The starting design is a 64-residue minibinder that lays two helices against arsenate reductase from Gammaproteobacteria. All structures and outcomes here are computed, not measured.

Target sequence: MKLEPVRLLFLCTHNACRSQLAEALTRHLAGPEIEVASAGSQPSRELHPLTLKILSERQIDHSNLYSKSWDQLSDFDPDIVITVCDQAAGESCPVWFGKAIKAHWGLPDPSRIDDAEQQNKIVSHVMKTLDNRISRLLASNITTLDKQALSELLHQLEKC

Starting binder: SQAEYNKYYRYYQRSRRRLAVLRRKLRDPKLPKDSENYRNAARQYAAYQARKKALEAKLRELAQ

The two are predicted to dock like this:
């Protein structure tokens, strides 16, 4: 049994919604082979109420979530960094300068939607997309993949 | 070495904290035992128990 986990970091600007949902869902689905965290380049310092609402509705544990700067994770040393900002909509994404495998899983930002019905549709889409991508990642036994294969898998999953 | 011991001790403590969360979830009467969330928590609990046991053995080895 390999005792060192693969360390996965989800990154966005504010670390208030999308990256927190990704962290919580990964922790909910994964076993001890994955250690997951999230951070922001400009953290809001608070979780968005929508984050707490959807995780509670889905019965996903969120007791340890908090908004934080990537600077506060100095000892995490990720193997994988995934940005979740919506580049297609013109949102700037933080750039990770470390040696981690990098991928981009862009997601629309539900916290920017004023209309409640549309906001619910967007957050449901975000959760479904994350569930699909994370479930496929976990099913691939990522602890056994070499660096090139893992990078290819991560980039293929951004199309889901 | 002390650095190696400290690394595995952090992994051990993470496993203990996860087991505590999972234990509370599995004992929650509001979570149906035939639900996907219950089955997932039970699977994770077994995996974290096995890892905790392996980490205990590793820490014992390093303490020698």
């Amino acid at each position: 049994m390999k005792l060192e986990p693969v360390r996965l970091l989800f990154l966005c600007t504010h670390n208030a919604c999308r990256s927190q949902l990704a962290e919580a869902l990964t922790r909910h689905l994964a076993g001890p082979e994955i250690e997951v965290a999230s951070a922001g380049s400009q953290p809001s310092r608070e979780l968005h109420p929508l984050t707490l609402k959807i995780l509670s509705e889905r019965q996903i544990d969120h007791s340890n979530l908090y908004s934080k700067s990537w600077d506060q994770l100095s000892d995490f040393d990720p193997d994988i960094v995934i940005t979740v900002c919506d580049q297609a909509a013109g949102e700037s994404c933080p750039v990770w300068f470390g040696k981690a495998i990098k991928a981009h899983w862009g997601l629309p930002d539900p916290s920017r939607i004023d209309d409640a019905e549309q906001q619910n549709k967007i957050v449901s889409h975000v959760m479904k997309t994350l569930d699909n991508r994370i479930s496929r990642l976990l099913a691939s036994n990522i602890t056994t993949l070499d660096k090139q294969a893992l990078s290819e898998l991560l980039h293929q999953l951004e199309k889901c | 070495s002390q650095a190696e011991y400290n690394k595995y001790y952090r992994y051990y403590q993470r496993s203990r904290r996860r087991l505590a969360v999972l234990r509370r979830k599995l004992r929650d009467p509001k979570l149906p035992k035939d639900s996907e969330n219950y089955r997932n928590a039970a699977r994770q609990y077994a995996a974290y128990q096995a890892r905790k046991k392996a980490l205990e053995a590793k820490l014992r080895e390093l303490a020698q």

The binder's first helix runs past target Leu3, Glu4 and Pro5 and on to Glu35 and Arg27. Its second helix follows the target from His28 to Pro32, then reaches the N-terminal loop at Met1 to Leu3. Each design is made from, and compared with, the best so far, which I'll call the working design.

## Design 1: A54F

Binder Ala54, on the second helix, only grazes target Met1 and Leu3. Introduced into this binder, A54F is a large predicted setback for binding. The phenylalanine packs against Leu3, but binder Arg51 and Leu55 lose their packing there, and Tyr8 stops packing on target Glu4. The ring probably crowds a spot its neighbours already fill.

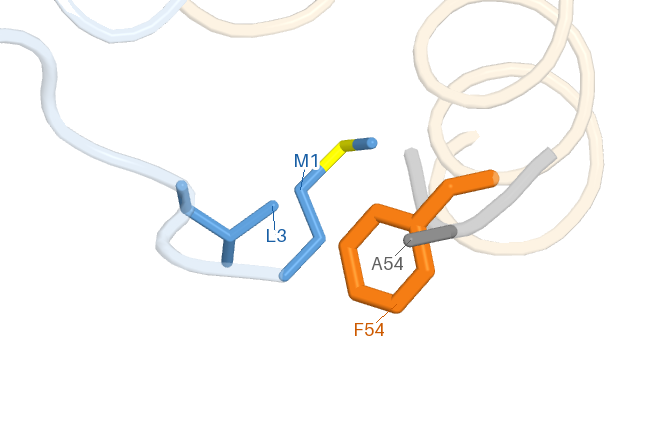
A54F beside target Met1 and Leu3, with the old side chain gray, the new one orange and target residues blue. Throughout, dashed lines are the polar contacts of just the one model drawn; some don't hold up in repeat predictions, and the text doesn't count them.

## Design 2: Q44I

Binder Gln44, on the second helix, hydrogen-bonds to the backbone of target His28 and Ala30. I'd call Q44I a predicted winner for binding, and it becomes the working design.

Isoleucine gives up those bonds and packs against target Leu29, Ala30 and Gly31. Binder Lys25 and Asn37 gain contacts with His28, and Arg14 bonds to the backbone of target Ile34. This helix end seems to prefer a hydrophobic partner, perhaps because burying an amide costs about as much in lost hydration as its bonds repay.

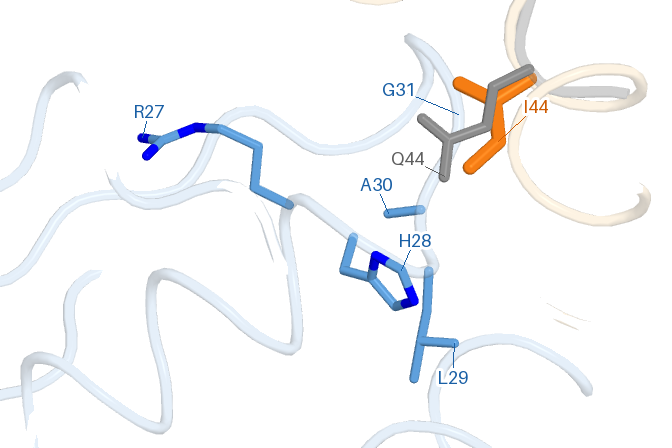
Q44I with target Arg27 through Gly31.

## Design 3: R14P

Binder Arg14, on the first helix, bonds to the backbone of target Ile34 and lies against Glu35. As a variant of the working design, R14P is predicted to be a far weaker binder. No reliable bound arrangement emerges. Proline lacks a backbone NH and likely distorts the helix, so this says little about the value of arginine itself.

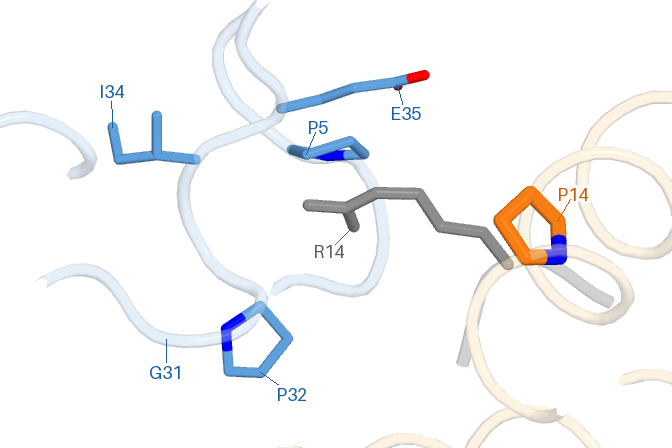
R14P laid onto the earlier design's pose, near target Pro32, Ile34 and Glu35.

## Design 4: I44R

Binder Ile44 rests on target Leu29, Ala30 and Gly31. The binder with I44R is expected to bind much less avidly than the working design.

Arginine bonds to the backbone of target Arg27 and Ala30 and packs on His28 and Ala30, but no longer on Leu29 or Gly31. Binder Asn37 and Asn40 gain hydrogen bonds, while Lys25 loses its bonds to target His28 and Gln59. My guess is that a long, charged side chain fits poorly here, especially so near target Arg27.

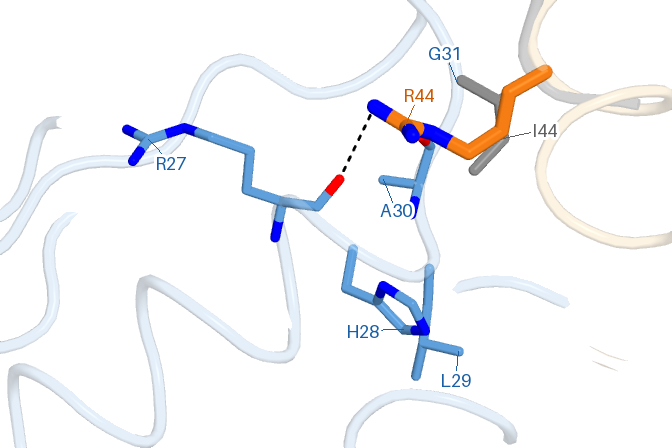
I44R with target Arg27 through Gly31.

## Design 5: Y48T

Binder Tyr48, on the second helix, covers target Gly31 and Pro32. In the model, Y48T is a major setback for binding. Threonine hardly reaches Pro32, and binder Arg14 and Arg18 switch contacts. Glycine and proline offer an aromatic ring a good resting surface, which a short side chain presumably leaves uncovered.

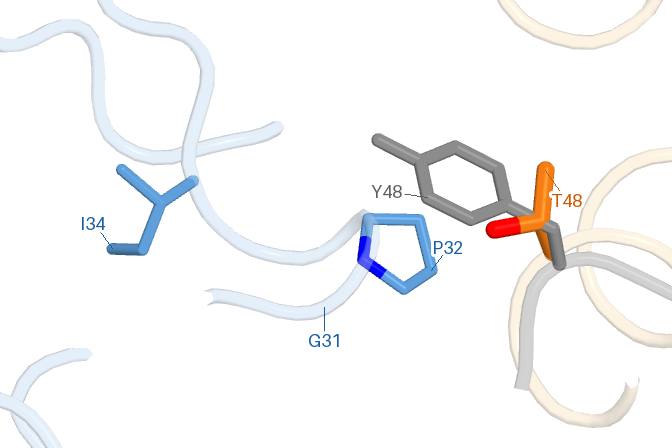
Y48T near target Gly31, Pro32 and Ile34.

## Design 6: Y8F

Binder Tyr8, on the first helix, packs against target Leu3 and Glu4 and hydrogen-bonds to Glu4. I'd call Y8F neutral for predicted binding, so Tyr8 stays. Phenylalanine keeps the packing without the bond, suggesting that the hydroxyl adds little.

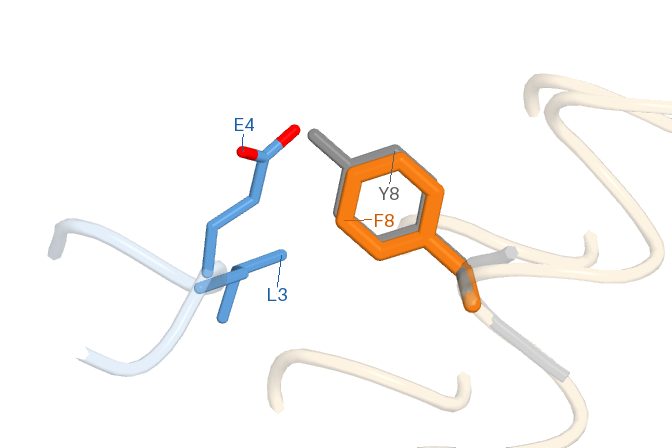
Y8F with target Leu3 and Glu4.

## Design 7: R51Y

Binder Arg51, on the second helix, bonds to the backbone of target Lys2 and Leu3 and packs on Leu3 and Pro32. The R51Y variant is predicted to be a stronger binder, and it is carried forward alongside Q44I.

Tyrosine keeps a bond to the Leu3 backbone and packs against Met1, Leu3 and Pro32. A ring plausibly suits this nonpolar cluster better than a flexible, charged chain does. The gain comes even though binder Arg14 loses its bond to target Ile34 and binder Ile44 slips off Gly31.

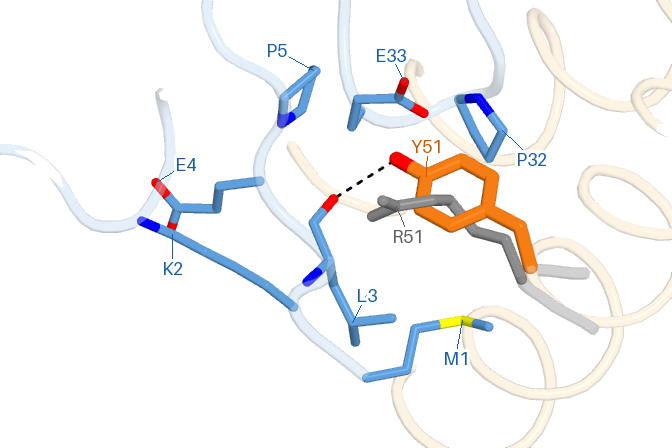
R51Y among target Met1 through Pro5, Pro32 and Glu33.

## Design 8: N37G

Binder Asn37, early in the second helix, packs on target His28 and bonds to it and to the Arg58 backbone. With N37G, the binder is expected to bind about as avidly as before, and Asn37 stays. Glycine makes no lasting target contact, so these bonds appear dispensable, perhaps because water replaces them easily.

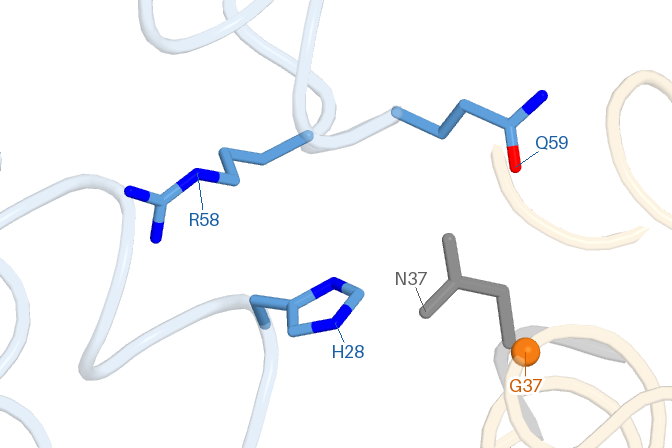
N37G near target His28, Arg58 and Gln59.

## Design 9: I44L

Binder Ile44 now packs on target Leu29 and Ala30. Introduced here, I44L is a neutral change for predicted binding and isn't kept. Leucine only brushes target Arg27 through Gly31, while binder Tyr48 gains a bond to the Gly31 backbone and Arg14 regains its bond to Ile34. Given the glutamine and arginine results, hydrophobic character seems to matter more here than exact fit.

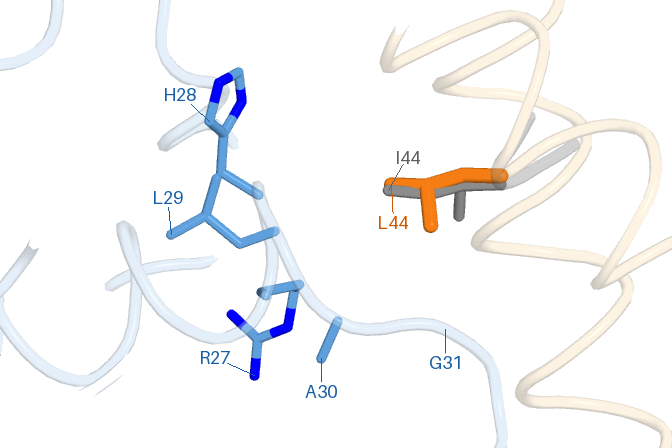
I44L with target Arg27 through Gly31.

## Design 10: A50N

Binder Ala50, on the second helix, makes only glancing contact with target Met1. I'd call A50N neutral for computed binding, and the alanine remains. Asparagine gets no better hold on Met1, as one might expect at the rim of the interface.

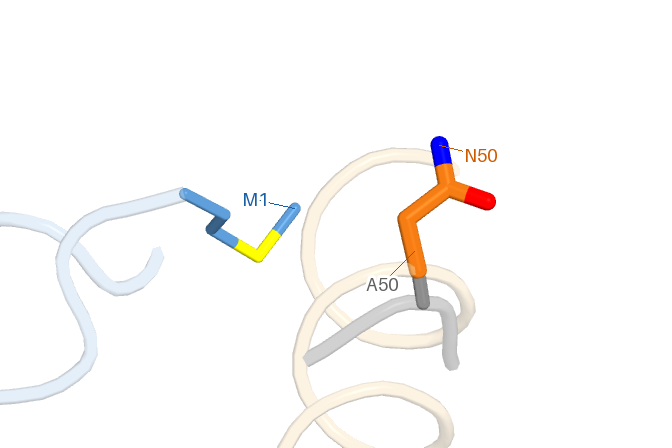
A50N beside target Met1.

## Design 11: Y48F

Binder Tyr48 still lies over target Gly31 and Pro32. The Y48F variant is modelled as an equally effective binder and isn't adopted. Phenylalanine covers the same two residues. Set against the threonine result, that points to the ring as the useful part of this tyrosine.

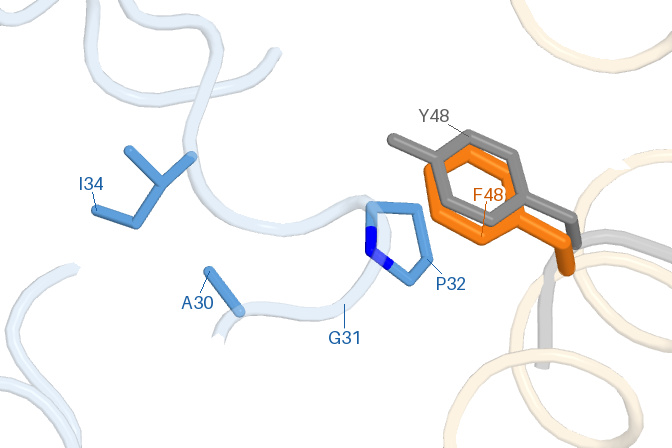
Y48F with target Ala30, Gly31, Pro32 and Ile34.

## Design 12: R10Y

Binder Arg10, on the first helix, forms a salt bridge with target Glu35. The binder with R10Y is predicted to bind about as avidly as the working design, which keeps Arg10. Tyrosine both hydrogen-bonds to Glu35 and packs against it, apparently a fair exchange for the charge pair.

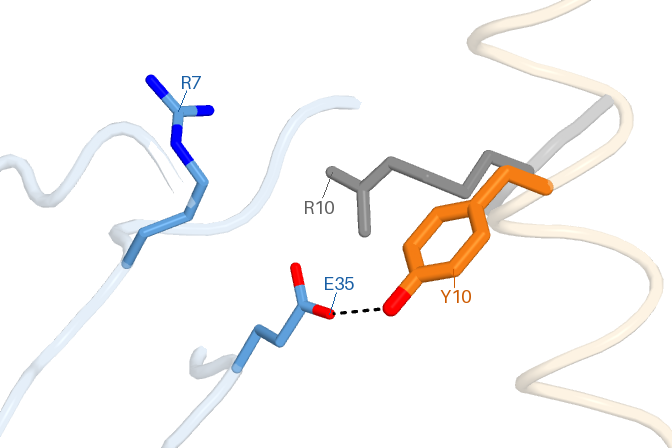
R10Y near target Arg7 and Glu35.

## Design 13: Y48T

This mutation returns with binder Tyr51 in place, and binder Tyr48 again starts out on target Gly31 and Pro32. Here Y48T is a plain setback for predicted binding, though smaller than before. Threonine again scarcely touches Pro32, and binder Arg18 stops packing on target Arg27. Tyr51 also touches Pro32 and may cushion the loss, but it doesn't seem to replace the ring at 48.

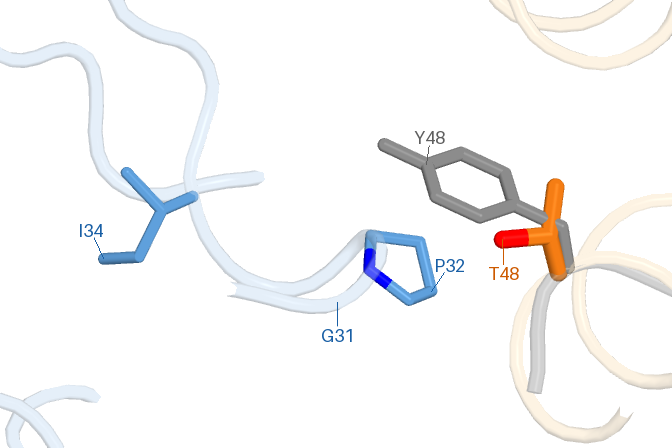
Y48T near target Gly31, Pro32 and Ile34.

## Design 14: L31M

Binder Leu31, in the loop between the helices, just skims target Gln59. I'd call L31M neutral for predicted binding, so leucine stays. Methionine is just as loosely engaged, and binder Arg43 loses a bond to the backbone of target Leu29 at no evident cost. This loop position looks peripheral.

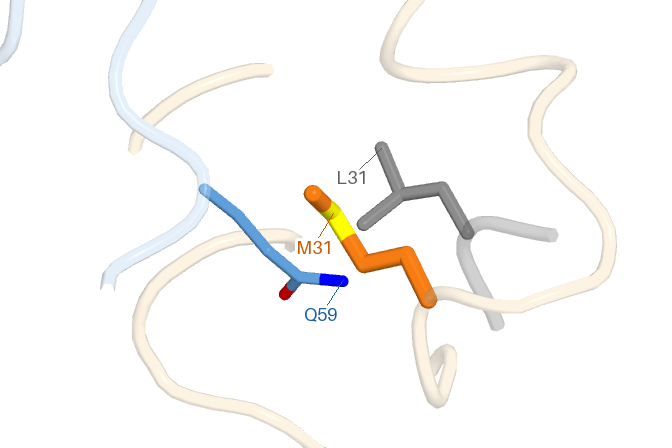
L31M beside target Gln59.

## Design 15: Y11L

Binder Tyr11, on the first helix, packs on target Glu4 and Pro5 and bonds to target Arg7. As a variant of the working design, Y11L is computed to bind about equally well, and it isn't kept. Leucine holds on to Pro5 alone, while binder Lys7 gains packing on Glu4. A medium-sized hydrophobic side chain seems sufficient.

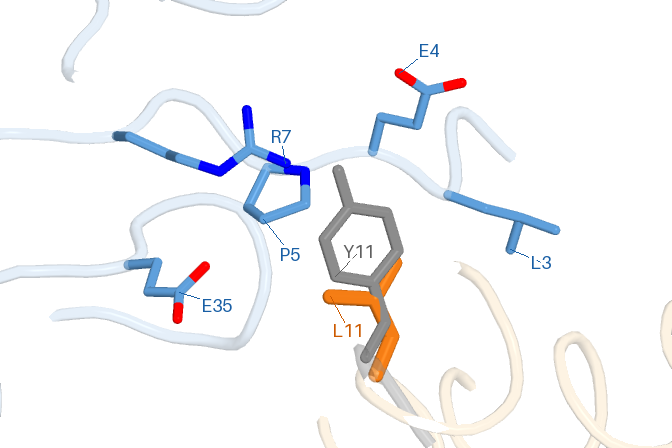
Y11L with target Leu3, Glu4, Pro5, Arg7 and Glu35.

## Design 16: R18E

Binder Arg18, on the first helix, packs against target Arg27, bringing two positive charges close together. With R18E, the binder is expected to bind about as avidly as before, so Arg18 remains. Glutamate keeps the packing and forms a salt bridge with Arg27. The contacts don't explain why that brings no gain, though water may be screening the charges.

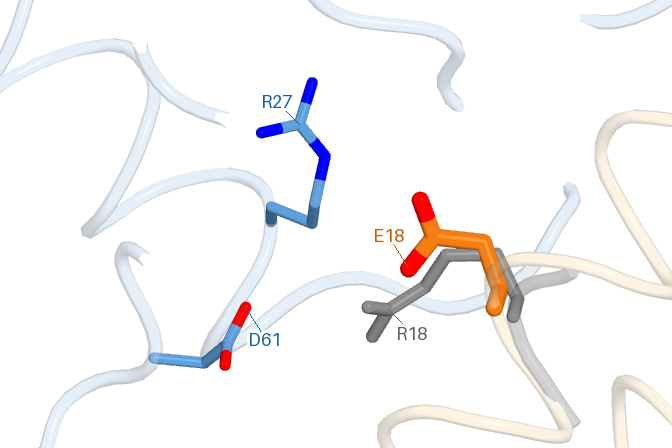
R18E near target Arg27 and Asp61.

## Design 17: A50R

Binder Ala50 sits at the fringe of target Met1. Introduced into this binder, A50R is a neutral change for predicted binding and isn't adopted. Even arginine only grazes Met1, which, like the asparagine result, suggests a position facing mostly into solvent.

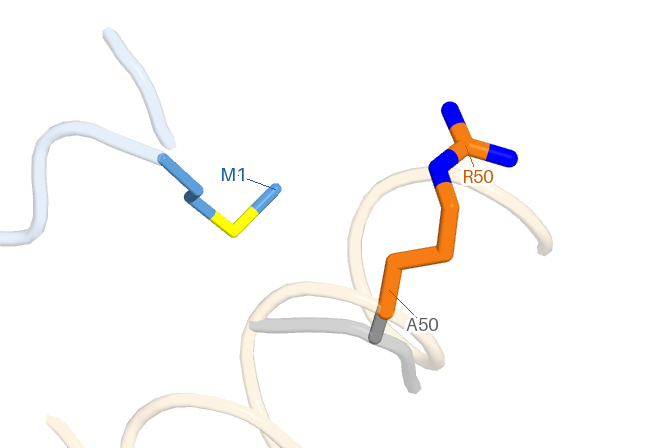
A50R beside target Met1.

## What this target wants

The best design overall is Design 7, carrying Q44I/R51Y. Its modelled interface is confident, and it is predicted to bind far better than the start.

Final binder: SQAEYNKYYRYYQRSRRRLAVLRRKLRDPKLPKDSENYRNAARIYAAYQAYKKALEAKLRELAQ

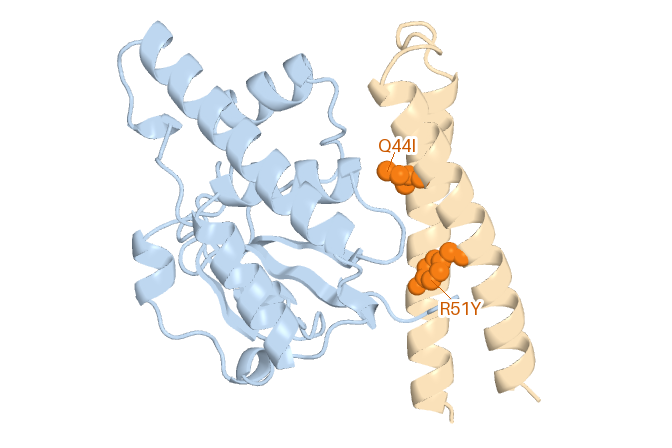
The final complex, with the target pale blue, the binder pale orange and the side chains changed by Q44I/R51Y as orange spheres.

The predictions favor nonpolar coverage from three positions on the binder's second helix. Position 44 wants an aliphatic side chain, isoleucine or leucine, by target Leu29 and Ala30. Position 48 wants an aromatic ring, tyrosine or phenylalanine, over Gly31 and Pro32. Position 51 does better with tyrosine than arginine, spanning Met1, Leu3 and Pro32 while bonding to the Leu3 backbone.

On the first helix, phenylalanine serves at 8 and leucine at 11, each keeping some packing on the target's N-terminal loop. Polar contacts at binder positions 8, 10, 11, 18 and 37 can be changed individually with little predicted effect, and positions 31 and 50 tolerate the substitutions tried.

The predictions argue against a bulky ring at 54, arginine at 44, a short side chain like threonine at 48, and proline within the first helix at 14.